# Changing a minibinder against 5-hydroxyisourate hydrolase

The target was a bacterial 5-hydroxyisourate hydrolase, an enzyme of uric acid breakdown.

Target sequence: MSKSPLTTHILDLGSGRPAADVCIVLERQSESGWEQIASAKTNQDGRVTDGFAGTFSAGVYRLTFDTEGYFRAQGKECFYPSVSISFRIDDPAAHYHVPLLLNQWGYSTYRGS

Starting binder, 93 residues: SVEPRVYQIIFQYLLRAPQIFGGVADEEVVEELMYKFVRRAVPIFEEVLRELPGASDREIVREFKRRADEAFKRLARDSARENGLEEVLPYIQ

Computed backbone of the complex, before any changes:
Amino acid sequence: MSKSPLTTHILDLGSGRPAADVCIVLERQSESGWEQIASAKTNQDGRVTDGFAGTFSAGVYRLTFDTEGYFRAQGKECFYPSVSISFRIDDPAAHYHVPLLLNQWGYSTYRGS
Amino acid sequence: SVEPRVYQIIFQYLLRAPQIFGGVADEEVVEELMYKFVRRAVPIFEEVLRELPGASDREIVREFKRRADEAFKRLARDSARENGLEEVLPYIQ
Repeated sequence: MSKSPLTTHILDLGSGRPAADVCIVLERQSESGWEQIASAKTNQDGRVTDGFAGTFSAGVYRLTFDTEGYFRAQGKECFYPSVSISFRIDDPAAHYHVPLLLNQWGYSTYRGS
Repeated sequence: SVEPRVYQIIFQYLLRAPQIFGGVADEEVVEELMYKFVRRAVPIFEEVLRELPGASDREIVREFKRRADEAFKRLARDSARENGLEEVLPYIQ
């Protein structure tokens, strides 16, 4: 019924298709650094829809995408061993969508909905 | 090479979709426009390479950007009309 509080979607700009089977680690900022709180893989539509379920508190979070692993599985090299995107959750009851636009030499992100 | 510059331009145009439609359209509208644009932009790059043999990298990037701009604007305007979001048309230029 309700959406997972955090979702993502990866578009592979080289293929023009969603990026499936990308490993992603979710972390929360702590006083000692970063604490891993979940991991997931994108599905065939390039999404994580329920892999970051649970209760989120207000704070700073980070998603790390295994972009090198994704491209190497296709016999390609990627300039980025990984891509890490930090973002803030101010309202824990809200939904947050943090997509990644990606190819071998560049990436972009934005706050989606 | 020219390919990284072309994809840099594609990234820039893709970020316009949430700038135009964010807050007024469902995320699926933004994502659909992004998919449509990427699927048009790759053939545009191939067409430019084929139509301008011997052109410099700078000339190729300039012509690609010109055609990509036209394509993005057409697709964005079509998306706005298809989704009943004509209020964004002035922001598509």

The target's site spanned strands and loops, with hydrophobic L13 and L101, aromatic W105 and Y110, and polar H9, R47, H97 and S113. The starting binder met it with nonpolar and aromatic side chains on helix 1 and a more mixed face on helix 2.

Every structure and outcome here reflects a computed view of the interface, and none was measured at the bench.

## P18→M/E31→L

The P18→M/E31→L variant was predicted to be a large regression from the starting design. Binder P18 had rested against target Y110, while E31 had formed a salt bridge with target R47 and hydrogen bonds with H9 and H97. Leucine can make none of those bonds, but the variant could not be placed reliably, and neither change could be blamed alone.

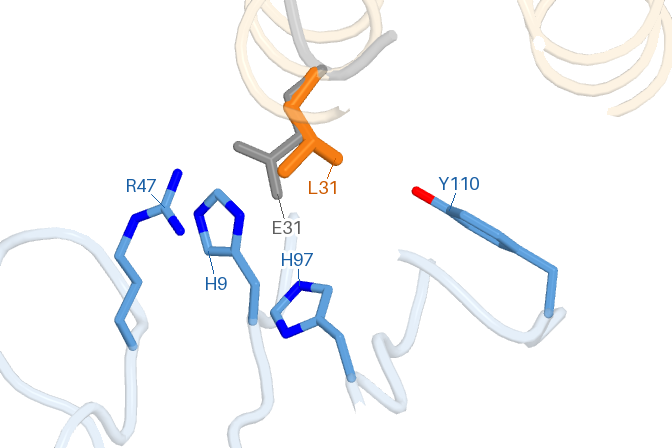
E31→L near target H9, R47, H97 and Y110, with the old side chain gray, the new one orange and target residues blue. Throughout, dashed lines are the polar contacts of just the one model drawn; the text follows the consensus of the predictions, so the two can differ.

## M34→Q/F45→H

The M34→Q/F45→H variant was modelled as binding better and became the current lead. On helix 2, methionine's packing against target L101 and Y110 gave way to a hydrogen bond from the glutamine amide to Y110. Binder position 45 had no consistent contact before or after, and binder E31 and Y35 lost their hydrogen bonds to target H9. The contacts did not reveal which change helped.

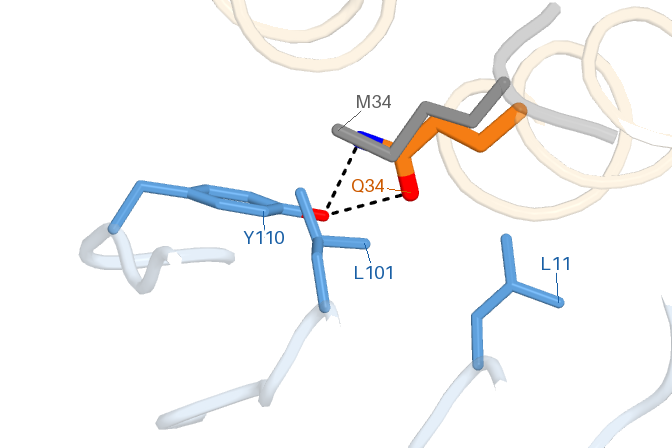
M34→Q beside target L11, L101 and Y110.

## F11→L

When F11→L was applied, predicted binding weakened greatly, and the change was dropped. The phenylalanine on helix 1 had reached across target L13, L101, N103, G106, Y107 and S108. Leucine kept only L13 and L101, suggesting that in this design the smaller side chain left part of a broad surface uncovered.

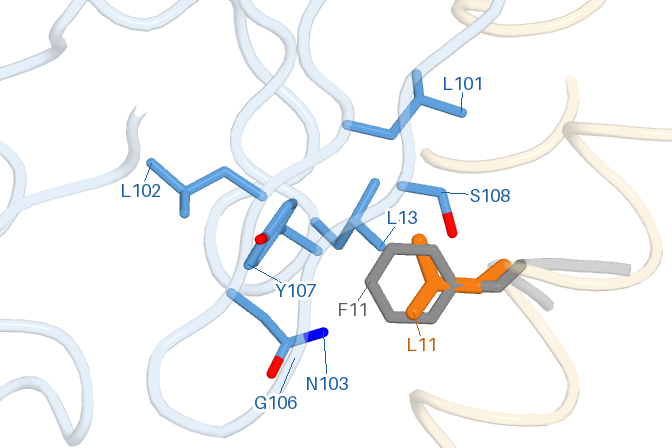
F11→L among target L13, L101, N103, G106, Y107 and S108.

## Y7→E

For Y7→E, the computed verdict was strongly unfavorable, and the current lead stood. The tyrosine on helix 1 had leaned on target L13, whereas glutamate hydrogen-bonded to target N103 and touched W105. A new polar bond apparently could not make up for losing an aromatic ring against that hydrophobic leucine.

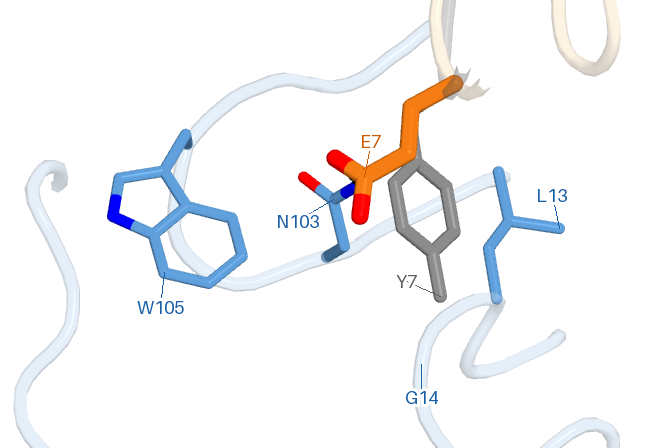
Y7→E with target L13, G14, N103 and W105.

## I10→M

Versus the current lead, I10→M was predicted to be the stronger binder, and it was carried forward. Both side chains contacted target L13 from helix 1, but binder Y7 now also reached target N103 and W105. The flexible, unbranched methionine may have let the helix settle more closely.

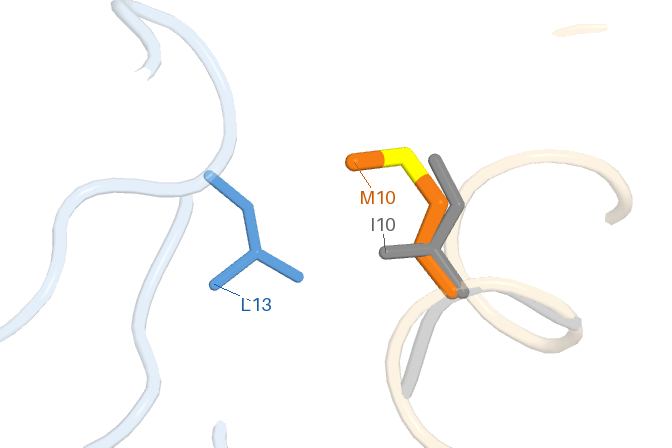
I10→M next to target L13.

## E27→Y/E31→L

E27→Y/E31→L came out as a large predicted regression and was discarded. On helix 2, E27 had hydrogen-bonded to the backbone of target S113, and E31 had bonded to target R47 and H97. No dependable binding geometry emerged for the variant. Removing both carboxylates plausibly left this polar patch without suitable partners.

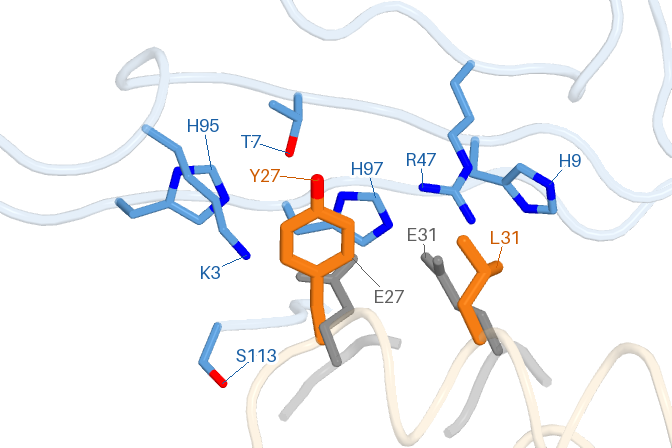
E27→Y/E31→L near target H9, R47, H95, H97 and S113.

## E3→L/F11→L

The E3→L/F11→L variant was expected to bind better, and both changes entered the current lead. Near the start of helix 1, E3 had only grazed target W105. Leucine settled against that indole ring, as did neighboring binder P4. Binder L11 contacted target L13, L101, G106 and Y107, giving up phenylalanine's contacts with L102, N103 and S108.

F11→L alone had fared much worse, so context mattered. The nonpolar packing on W105 may have compensated, although binder M10 had also arrived in the meantime.

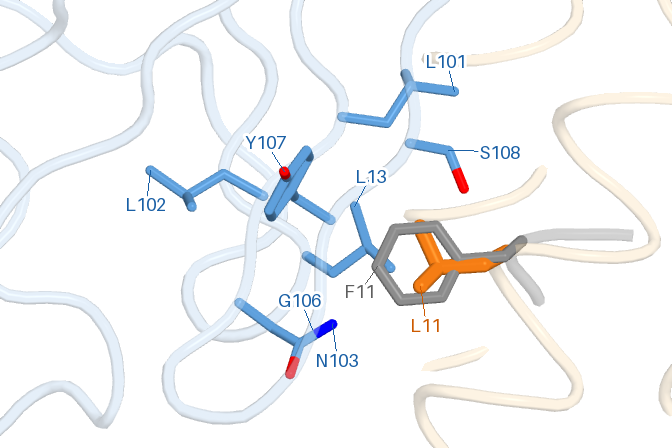
F11→L with target L13, L101, L102, N103, G106, Y107 and S108.

## P4→M/E31→L

With P4→M/E31→L applied, modelled binding weakened sharply, and neither change was kept. Methionine touched target W105 as proline had. Binder L31 stayed against target H9 but lost the R47 salt bridge and H97 hydrogen bond. Binder E28 paired with R47 instead, while binder L11 and L15 lost contacts along target G106 to S108. The substitute salt bridge seemed insufficient, though P4→M may have shared the blame.

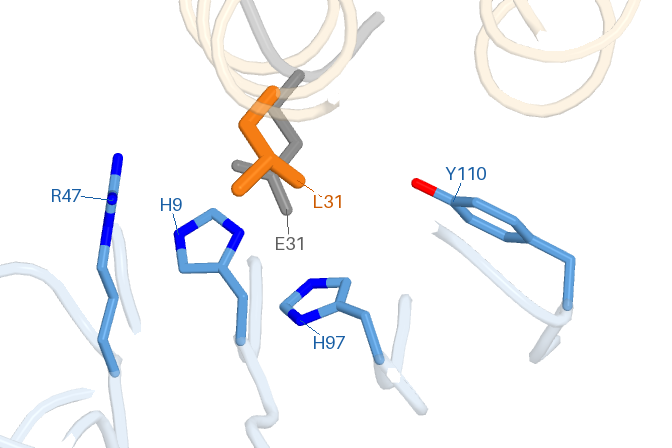
E31→L facing target H9, R47, H97 and Y110.

## A25→Y

For A25→Y, the predicted verdict was unfavorable, so alanine stayed. This binder loop position only brushed target S113 with either side chain, and the large ring found no new partner. Binder Y35 gained contact with target L11, leaving the decline unexplained by the contacts.

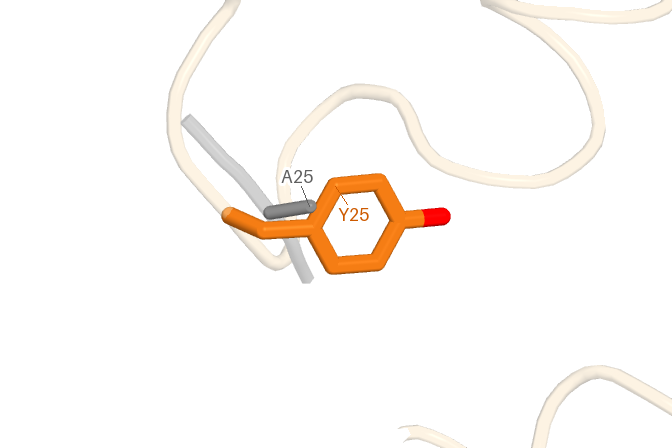
A25→Y, with no target residue close enough to be drawn.

## Y7→V/Q34→F

Versus the current lead, Y7→V/Q34→F was predicted to be much the weaker binder and was set aside. Binder Y7 had spanned target L13, G14, N103 and W105, and Q34 had hydrogen-bonded to target Y110. Valine lacks that reach and phenylalanine cannot form that bond. Either could have mattered, but the variant's placement was too uncertain to interpret.

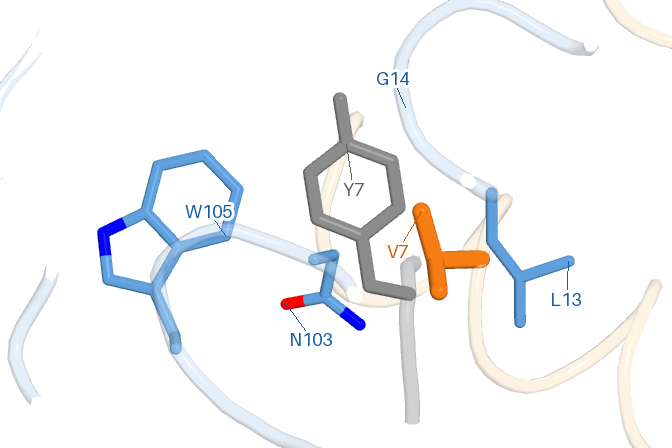
Y7→V near target L13, G14, N103 and W105.

## V42→N

V42→N was a predicted improvement on the current lead and was adopted. Valine on helix 2 had scarcely reached target L13 and G14, while asparagine hydrogen-bonded to the L13 backbone. Its short amide probably supplied a polar partner for this loop that valine could not, outweighing a lost contact between binder V38 and target G16.

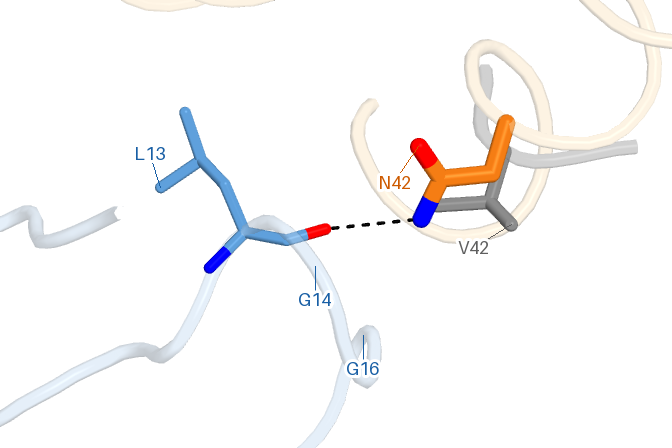
V42→N beside target L13, G14 and G16.

## Y7→I/P18→L

The Y7→I/P18→L variant was modelled as binding far worse and was not retained. It replaced the tyrosine that linked target L13 and W105, along with the proline that lay against target Y110. No trustworthy complex resulted. Both replacements were hydrophobic, suggesting that shape mattered at one or both of these helix 1 positions.

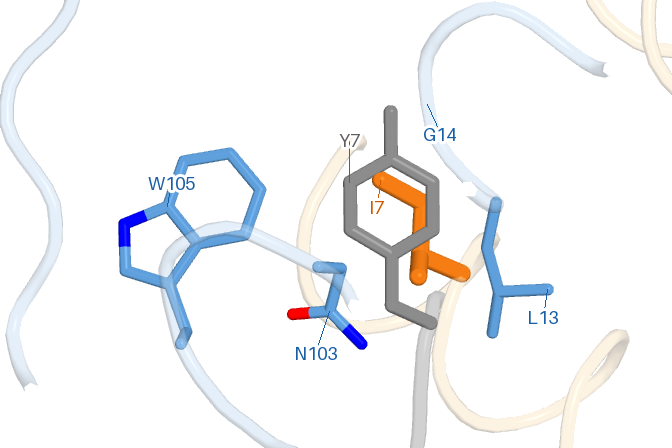
Y7→I with target L13, G14, N103 and W105.

## D26→G/E27→D

When D26→G/E27→D was applied, predicted binding stayed about the same, and the current lead remained. Binder loop position 26 went from no regular contact to skimming target S113. The shorter D27 lost target G112 and the Y110 hydrogen bond, but still touched H97 and bonded to S113. Those surviving interactions may have been the important ones.

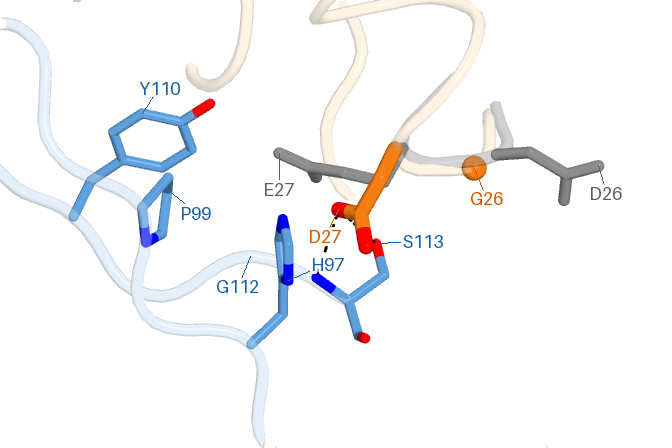
D26→G/E27→D near target H97, P99, Y110, G112 and S113.

## Q34→M

For Q34→M, the computed verdict was neutral, and glutamine stayed. The reversion traded the hydrogen bond to target Y110 for packing on L101 and Y110. Binder Y35 and R39 regained hydrogen bonds to target H9 and the G16 backbone, respectively. The two arrangements seemed comparable, which cautioned against crediting glutamine alone for the earlier M34→Q/F45→H gain.

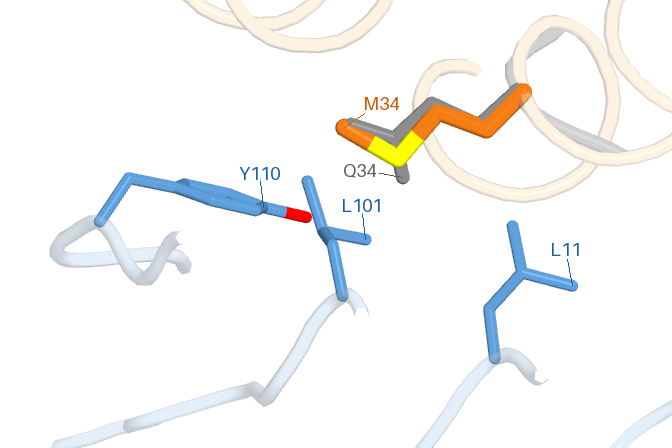
Q34→M beside target L11, L101 and Y110.

## L14→H/N42→L

Versus the current lead, L14→H/N42→L was expected to be a far weaker binder and was rejected. Binder H14 still met target L13 and L101, but put a polar ring against those leucines. Binder L42 lost the bond to the L13 backbone, and binder Y7 and M10 came away from L13. Both changes plausibly mismatched their surroundings, though their effects were not separated.

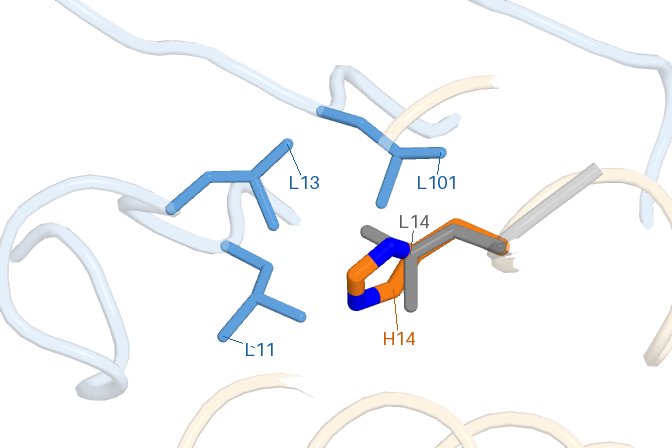
L14→H among target L11, L13 and L101.

## E27→F

E27→F was a predicted regression from the current lead, so glutamate stayed. The ring lay against target H95, H97 and S113, but the hydrogen bonds to Y110 and S113 disappeared. This end of the target appeared to prefer a hydrogen-bond acceptor to nonpolar bulk.

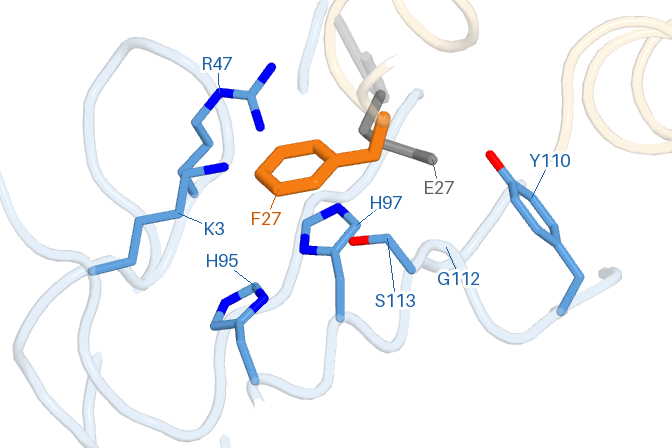
E27→F near target H95, H97, Y110, G112 and S113.

## Y35→F

The Y35→F variant was modelled as binding about the same and was not taken forward. Tyrosine on helix 2 had made only glancing contact with target L11, G16, R17 and P18. Phenylalanine sat more firmly on target H9, L11 and P18. The hydroxyl seemed dispensable, and the added packing brought no evident benefit.

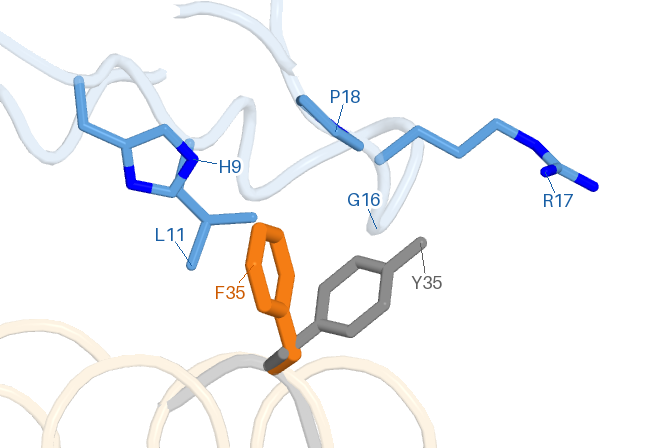
Y35→F with target H9, L11, G16, R17 and P18.

## L14→I/V38→L

With L14→I/V38→L applied, predicted binding weakened greatly, and the current lead was unchanged. Binder I14 kept target L101 but lost L13, while the larger L38 reached target L11 and G16 as well as L13. Binder M10 also lost target L13, and binder L11 lost target G106 and Y107. Altered branching, extra bulk or both may have displaced helix 1.

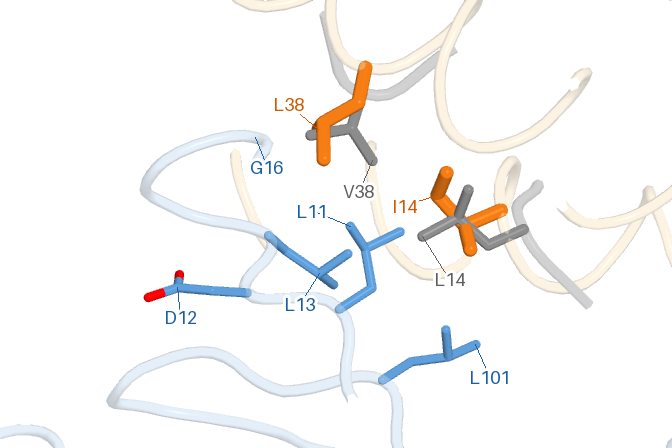
L14→I/V38→L among target L11, D12, L13, G16 and L101.

## The final design and what the target favors

The best design was the one reached with V42→N, carrying E3→L/I10→M/F11→L/M34→Q/V42→N/F45→H. It was predicted to bind far better than the start, with a confidently modelled interface.

Final sequence: SVLPRVYQIMLQYLLRAPQIFGGVADEEVVEELQYKFVRRANPIHEEVLRELPGASDREIVREFKRRADEAFKRLARDSARENGLEEVLPYIQ

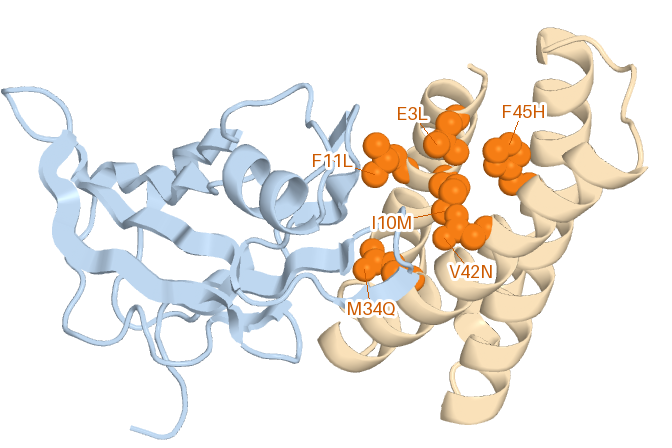
The whole final complex, with the target pale blue, the binder pale orange and side chains that differ from the start as orange spheres.

The predictions favored a closely fitted hydrophobic face around target L13 and L101, built from binder Y7, M10, L11, L14 and V38. Every variant that replaced Y7 fared much worse, as did the paired changes involving L14. Binder L3 and P4 extended this face to target W105, and binder L15 and P18 covered target Y110. Leucine at binder position 11 was favored only with L3 and M10 present.

On helix 2, the predictions favored specific polar partners: an acidic residue at 27 for target S113, glutamate at 31 for target R47 and H97, and asparagine at 42 for the target L13 backbone. The case for E31 rested on paired changes only. Binder position 34 accepted glutamine or methionine, and 35 accepted tyrosine or phenylalanine.

The predictions argued against replacing those helix 2 acids with hydrophobic side chains, putting polar side chains at binder positions 7 or 14, adding a bulky ring at 25, or assuming that similar hydrophobic residues are interchangeable around target L13.